User: The target is a CoA-binding domain-containing protein from Methanomicrobia, possibly just one domain: MTELEQEKFWNYDNFVVITDKTKPAMKLTIKELGNRNKNINVVDLSDKPDPDTLKNISDIPDGMENAVIGTTKYNPADFINTLQDKGVKRVWVHWRTSTPELDEASRKSEMEFITDKCPMMYMGSPFSIHGLHRSIAKLTGKY

The starting design is a 64-residue minibinder: SDNMTPEEVMAKGNRLMAEFDRLEKELAEVEAKGPSPENKKRAKEIREALIKVFLDIMELVINH

Modelled complex:
């Protein structure tokens, strides 16, 4: 998977974000996708899910082409069959979220996988390497 | 320093993001008042605070 293809992941319109509220990058990702007016569904697997979130992977609506997974307490391999059945085409597995079981499952899946990458480094957001310089310039009034 | 539980990490992240949002709103309000010396000084203080909060958020994201 090339770096250009990894950046193109964020140019699609329909996203599901799967979180257990242990990865701050998922909250930042949801915020940035919202700022870009993307169609977002959030699956919140935490003990106290936020009110406007889906509570189970099985509740994901059809047509979510891209999934972003950022968890600590769950093995993302457990989500693969359901994501594929829902029509997901591309899966981003956040930094430090992948497991050996996911790596094996991804090799057998028809879905495309990007693993162990932080979304904030590839979205062109203010928190990416490319965005840091511009964000500092904007904040100092030199934009 | 990096012995935080996932719950402590997320709580810190929530506080930092809320502070970032609060500071952005305050900066917009100050800039809407026009460029008096007092407003320029306040805007500079807010921008410096935004940079500090931004770096704290990046550190949290990189380490967790």
């Amino acid at each position: 998977m090339t770096e250009l293809e990894q950046e193109k992941f964020w140019n699609y319109d329909n996203f599901v974000v799967i979180t257990d509220k242990t990865k701050p990058a998922m909250k930042l990702t949801i915020k940035e996708l919202g700022n870009r007016n993307k169609n977002i569904n959030v699956v919140d697997l935490s003990d106290k899910p936020d009110p406007d979130t889906l509570k189970n992977i099985s509740d994901i609506p059809d047509g979510m082409e891209n999934a972003v997974i950022g968890t600590t307490k769950y093995n993302p391999a457990d989500f693969i069959n359901t994501l594929q059945d829902k029509g997901v085409k591309r899966v981003w597995v956040h930094w430090r979220t992948s497991t050996p079981e996911l790596d094996e499952a991804s090799r057998k899946s028809e879905m495309e996988f990007i693993t162990d990458k932080c979304p904030m480094m590839y979205m062109g957001s203010p928190f990416s390497i490319h965005g840091l310089h511009r964000s500092i310039a904007k904040l100092t009034g030199k934009y | 320093s990096d012995n935080m539980t996932p719950e402590e990490v997320m709580a810190k992240g929530n506080r930092l993001m809320a502070e970032f949002d609060r500071l952005e709103k305050e900066l917009a309000e100050v800039e809407a008042k026009g460029p008096s010396p007092e407003n320029k000084k306040r805007a500079k203080e807010i921008r410096e605070a935004l940079i500090k909060v931004f770096l704290d958020i990046m550190e949290l994201v990189i380490n967790h």

How does it sit on the target?

Advisor: Every structure and outcome here is computed, not measured. On the binder's first helix, Pro6, Val9 and Met10 lie against the target's Lys21 to Pro24 stretch, while Asn14 and Met17 meet target Lys27. Binder Glu7 and Asp21 form salt bridges with target Lys73 and Lys31, respectively. On the second helix, Ile51 touches target Leu139, Phe54 meets target Phe127 and Leu132, and Leu60 returns to target Pro24.

User: What do Val9Trp and Ile62Leu do together in the binder?

Advisor: Predicted affinity is lower. Val9 rests on target Pro24 and Ile62 grazes target Trp95, but the mutant cannot be placed reliably. Tryptophan may be too bulky there, though neither replacement is tested alone.

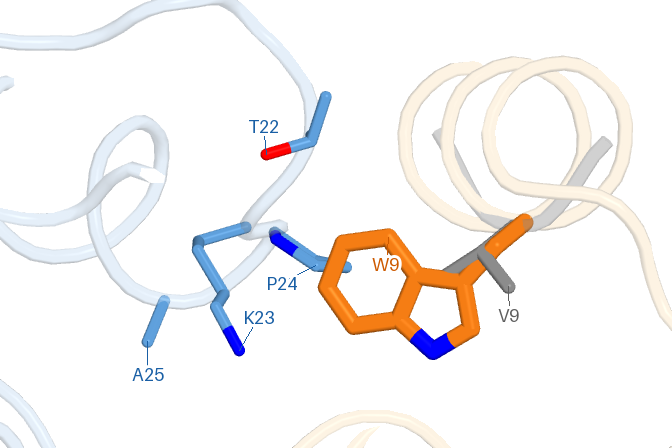
Val9Trp overlaid on the earlier pose near target Pro24, with the old side chain gray, the new one orange and target residues blue. Each close-up shows one of several predicted models, with close polar atoms joined by dashes; a bond that most other predictions lack is treated as absent in the text.

User: And Met10Glu with Asn63Phe?

Advisor: This pair is predicted to diminish binding. Met10 lines target Lys21 through Pro24, and Asn63, ending the second helix, makes a backbone hydrogen bond with target Arg96. The mutant's position is uncertain, and either replacement could be responsible.

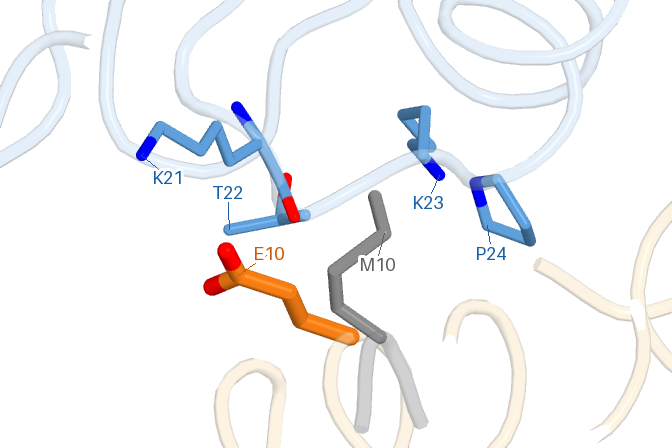
Met10Glu beside target Lys21 through Pro24.

User: How does Leu60Phe fare?

Advisor: It is a poorer predicted binder. Leucine sits against target Pro24, where a larger, rigid ring may not fit, although no dependable pose shows this.

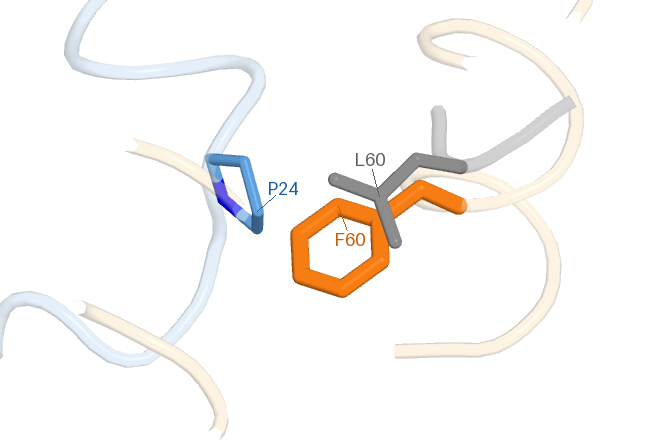
Leu60Phe with target Pro24.

User: What about Asp21Arg?

Advisor: Predicted affinity falls, and no clear docking emerges. The replacement swaps the acidic partner of target Lys31 for a positive charge, plausibly turning attraction into repulsion.

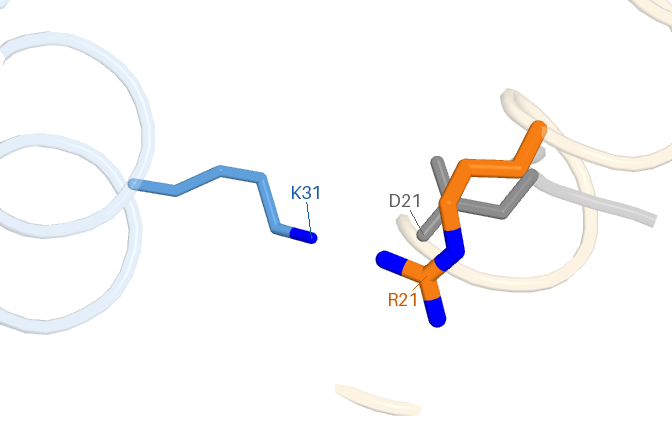
Asp21Arg with target Lys31.

User: What happens with Glu7Tyr?

Advisor: It is predicted to diminish binding. Neutral tyrosine cannot keep the salt bridge to target Lys73, which may be why the binder has no settled placement.

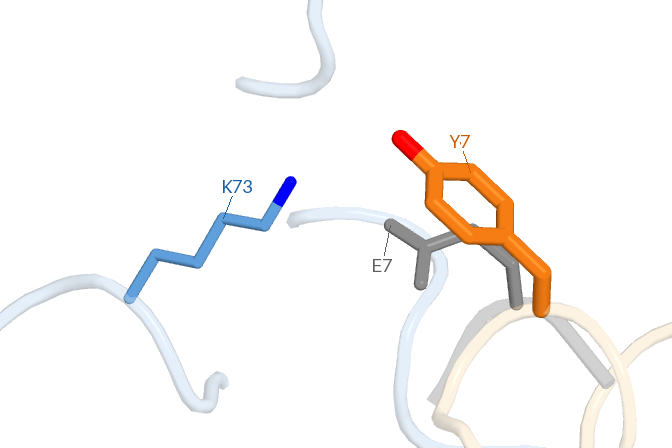
Glu7Tyr with target Lys73.

User: And Met10Lys?

Advisor: Predicted affinity is lower, with an unreliable pose. Lysine is long and flexible like methionine, but its charge probably suits the packing beside target Lys21 and Lys23 poorly.

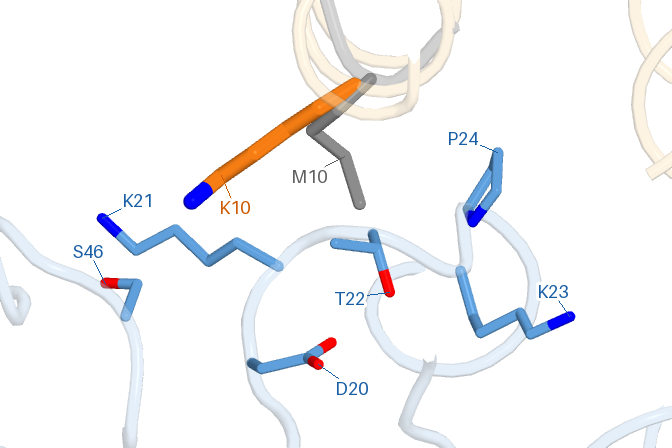
Met10Lys overlaid on the earlier pose, near target Asp20 through Pro24 and Ser46.

User: What of Phe54Ile plus His64Met?

Advisor: The mutant is a poorer predicted binder. It removes the ring against target Phe127 and Leu132 and alters the binder's last residue, which has a backbone hydrogen bond with target Lys23. The new contacts are uncertain and the two effects inseparable.

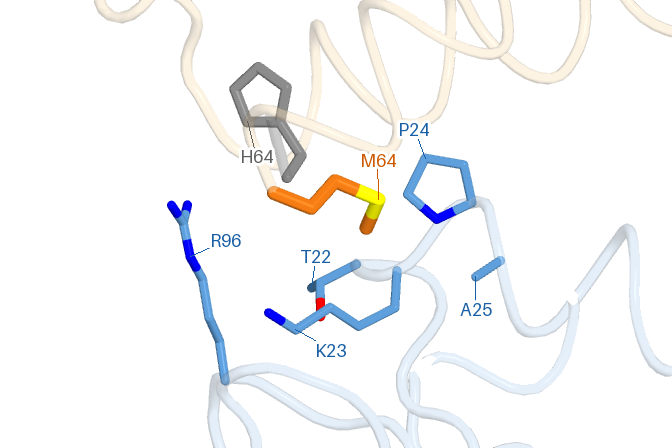
His64Met overlaid on the earlier pose, near target Thr22 through Ala25 and Arg96.

User: How about Glu7Gly?

Advisor: Predicted affinity drops, and the pose is doubtful. Glycine offers target Lys73 no charged partner and may also loosen the first helix.

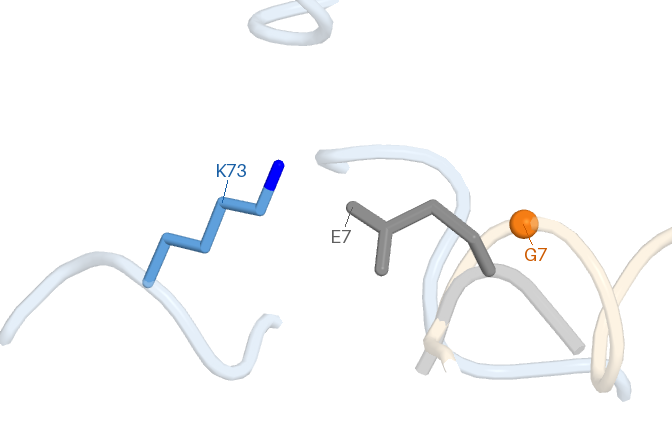
Glu7Gly with target Lys73.

User: What does Arg47Tyr do?

Advisor: Predicted binding is about the same, so it is not kept. Neither side chain at this second-helix position holds a lasting target contact, although the binder shifts and its Met58 meets target Met121.

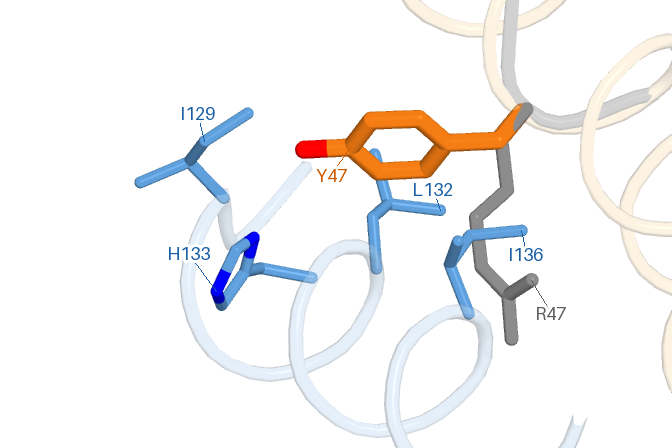
Arg47Tyr, with the old binder overlaid on the new pose, near target Ile129, Leu132, His133 and Ile136.

User: And Glu7Lys?

Advisor: It is predicted to diminish binding and leaves the docking unresolved. Like tyrosine and glycine, lysine removes the negative charge facing target Lys73, suggesting that this salt bridge helps anchor the starting design.

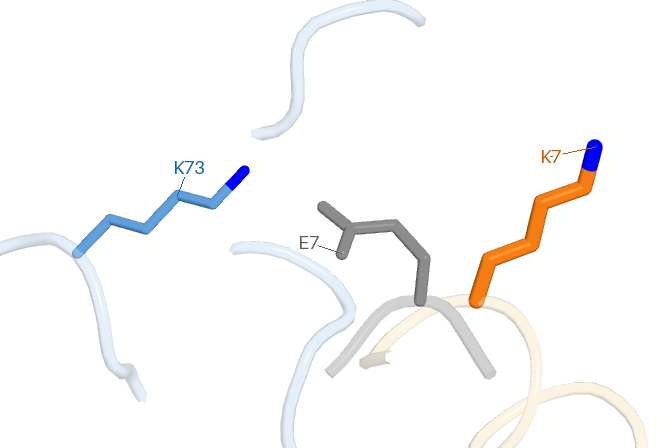
Glu7Lys with target Lys73.

User: What comes of Met58Lys?

Advisor: Predicted affinity is essentially unchanged, and the replacement is dropped. Met58, on the second helix, has no consistent contact to lose, though the mutant's pose is too uncertain to interpret.

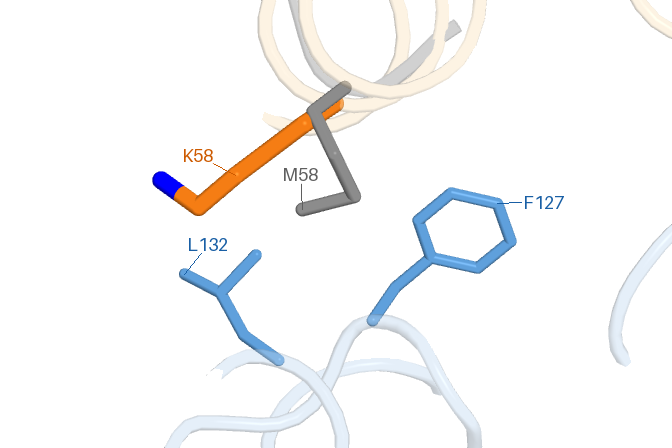
Met58Lys near target Phe127 and Leu132.

User: Suppose Glu7Lys comes with Arg47Leu?

Advisor: That is a poorer predicted binder than the starting design, still the running best. No trustworthy pose emerges. Arg47 has no regular target partner, and the charge reversal opposite target Lys73 is already unfavorable alone, so it could explain the result.

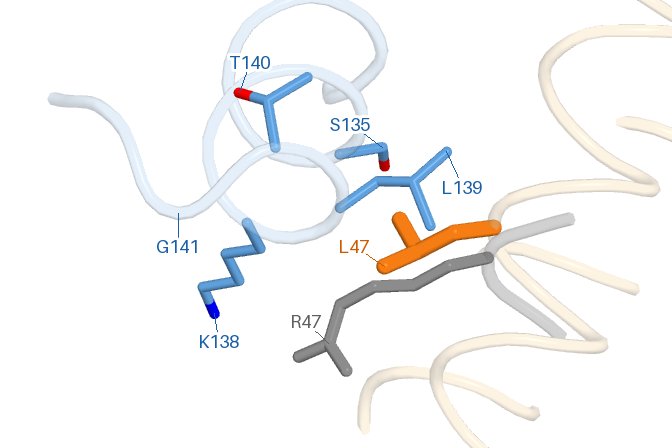
Arg47Leu near target Ser135, Lys138 and Leu139.

User: What about Met58Trp?

Advisor: Predicted affinity is higher, and this becomes the running best. Where methionine has no steady partner, tryptophan nestles against target Met121, Phe127, Ser128 and Leu132. Its broad ring probably reaches a largely nonpolar patch that methionine and lysine cannot cover. Binder Phe54 also gains contact with target Ser135, and binder Ile62 with target Trp95.

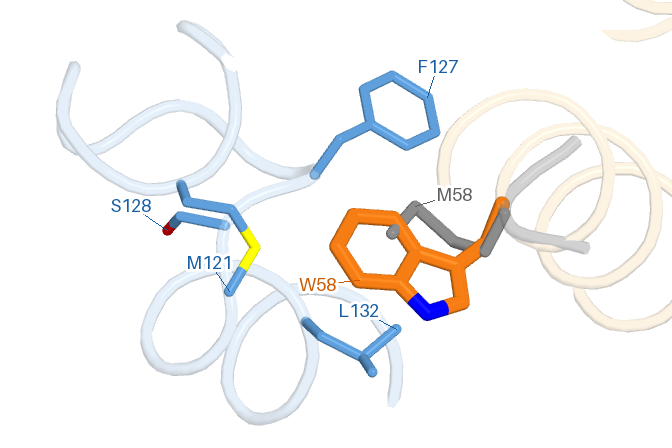
Met58Trp among target Met121, Phe127, Ser128 and Leu132.

User: With Trp58 in place, what does Met10Glu do?

Advisor: It is predicted to diminish binding, and the placement becomes unclear. Both charges now fare poorly here, suggesting that the target surface around Pro24 prefers nonpolar packing despite its lysines.

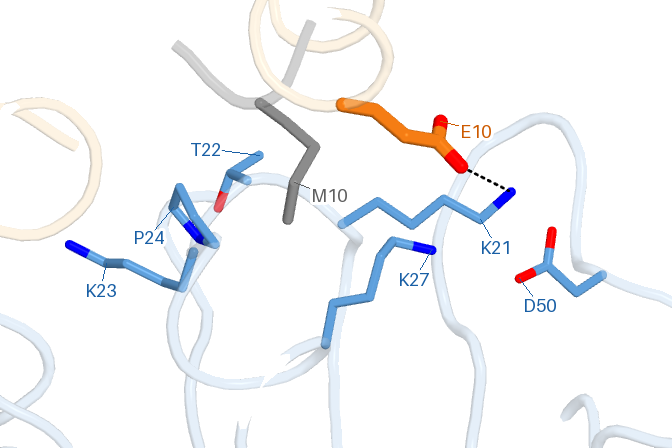
Met10Glu near target Lys21 through Pro24, Lys27 and Asp50.

User: And Gly13Leu?

Advisor: It is predicted to boost binding greatly, and joins Trp58 in the running best. Glycine makes no stable contact from the first helix, whereas leucine reaches target Pro24, Lys27 and Leu28, probably filling a gap and steadying the helix. Binder Met17, Ile57 and Trp58 gain contacts with target Lys31, Leu28 and Met120, respectively. Binder Met10 leaves target Thr22 and Lys23, and Glu7 loses its salt bridge, which this design apparently can spare.

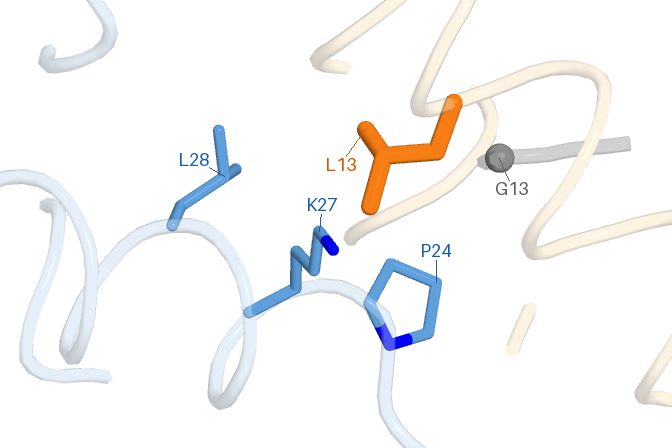
Gly13Leu with target Pro24, Lys27 and Leu28.

User: How does Met10Val compare?

Advisor: Predicted affinity is far lower. In the running best, methionine spans target Lys21, Pro24 and Lys27, while the mutant has no convincing pose. Valine is shorter and less comfortable in helices, so being nonpolar seems insufficient.

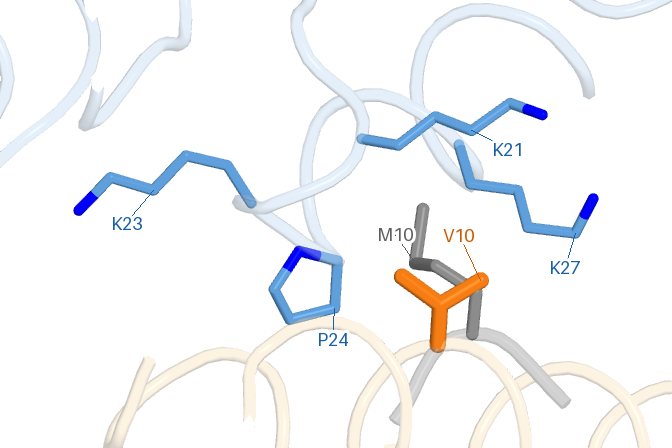
Met10Val near target Lys21, Lys23, Pro24 and Lys27.

User: What about Glu48Lys with Phe54Gln?

Advisor: This is a better predicted binder, and both replacements enter the running best. Position 48, on the second helix, touches target Leu139 before and after. Gln54 gives up phenylalanine's contact with target Phe127 but still meets Leu132, adding hydrogen bonds to the target's Ser135 and the backbone of Pro126 and Gly131. An amide can both donate and accept such bonds, which may explain the gain, but neither replacement is isolated. Elsewhere, binder Met10 regains target Lys23, binder Lys44 meets target Leu139, and binder Arg47 approaches the like-charged target Lys138.

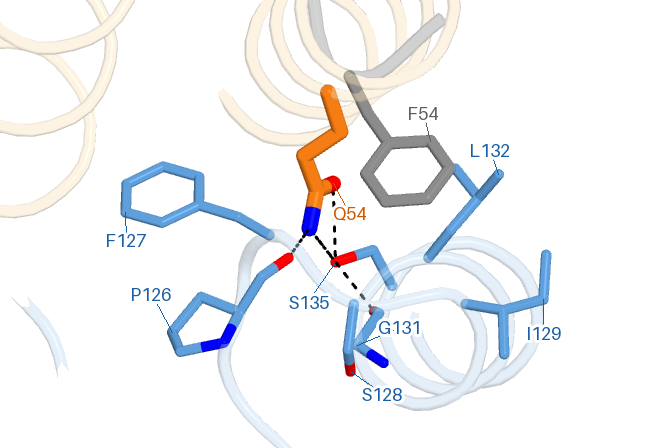
Phe54Gln among target Pro126, Phe127, Gly131, Leu132 and Ser135.

User: And Ile51Tyr?

Advisor: Predicted affinity is about level, so isoleucine stays. Both side chains lie against target Ser135, Ile136 and Leu139. In the mutant, Tyr51 and Trp58 also reach target Leu132, while binder Lys44 loses target Leu139, perhaps an even trade.

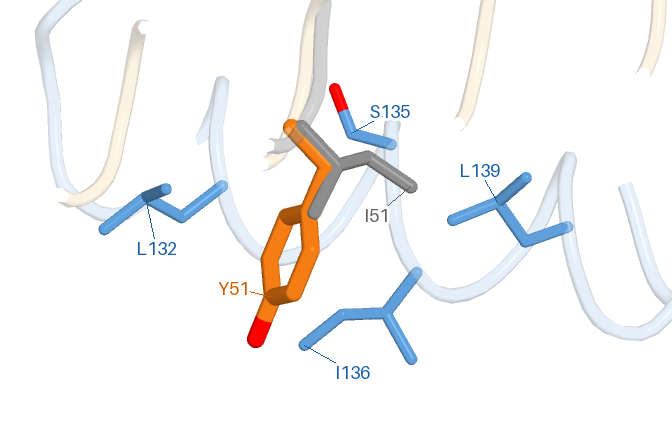
Ile51Tyr with target Leu132, Ser135, Ile136 and Leu139.

User: What does Leu13Phe do?

Advisor: It makes a far poorer predicted binder. The ring touches the same target Pro24, Lys27 and Leu28, yet binder Met10 loses target Lys23, binder Met17 loses target Lys27, and Asp21's salt bridge breaks. Although binder Ile62 picks up target Trp95, the extra bulk probably pries the first helix away.

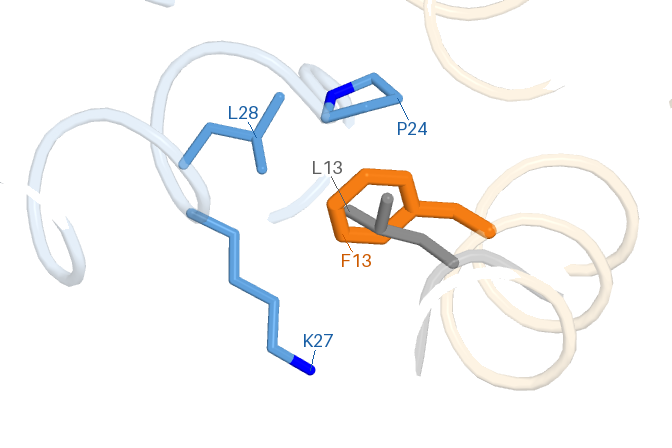
Leu13Phe with target Pro24, Lys27 and Leu28.

User: Which design is best overall?

Advisor: The one carrying Gly13Leu, Glu48Lys, Phe54Gln and Met58Trp, with a confidently modelled interface and far higher predicted affinity than the start: SDNMTPEEVMAKLNRLMAEFDRLEKELAEVEAKGPSPENKKRAKEIRKALIKVQLDIWELVINH

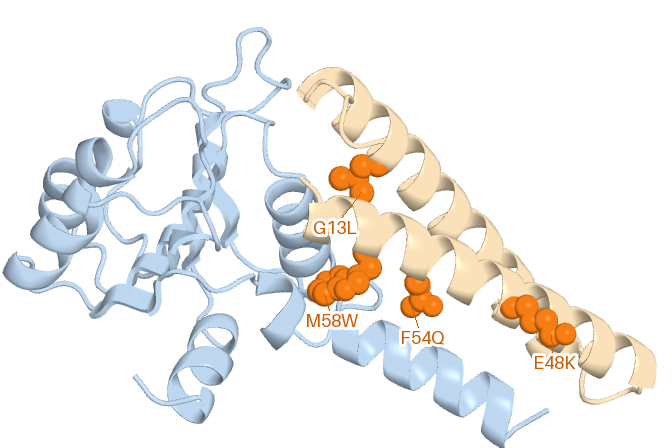
The final complex, with the target pale blue, the binder pale orange and side chains that differ from the start as orange spheres.

User: What does this target want from a binder?

Advisor: The predictions favor well-sized nonpolar side chains on two patches. Around target Pro24, Lys27 and Leu28, they favor flexible methionine at binder position 10 and leucine at 13 and 60, flanked by Asp21 pairing with target Lys31. Along target Met120 to Leu139, they favor tryptophan at 58 and accept isoleucine or tyrosine at 51. Hydrogen-bonding glutamine at 54 is favored too, at least alongside Lys48.

They argue against a charge or valine at 10, phenylalanine at 13 or 60, and arginine at 21. Glu7 appears worth keeping while it pairs with target Lys73, though that bridge disappears once Leu13 is present.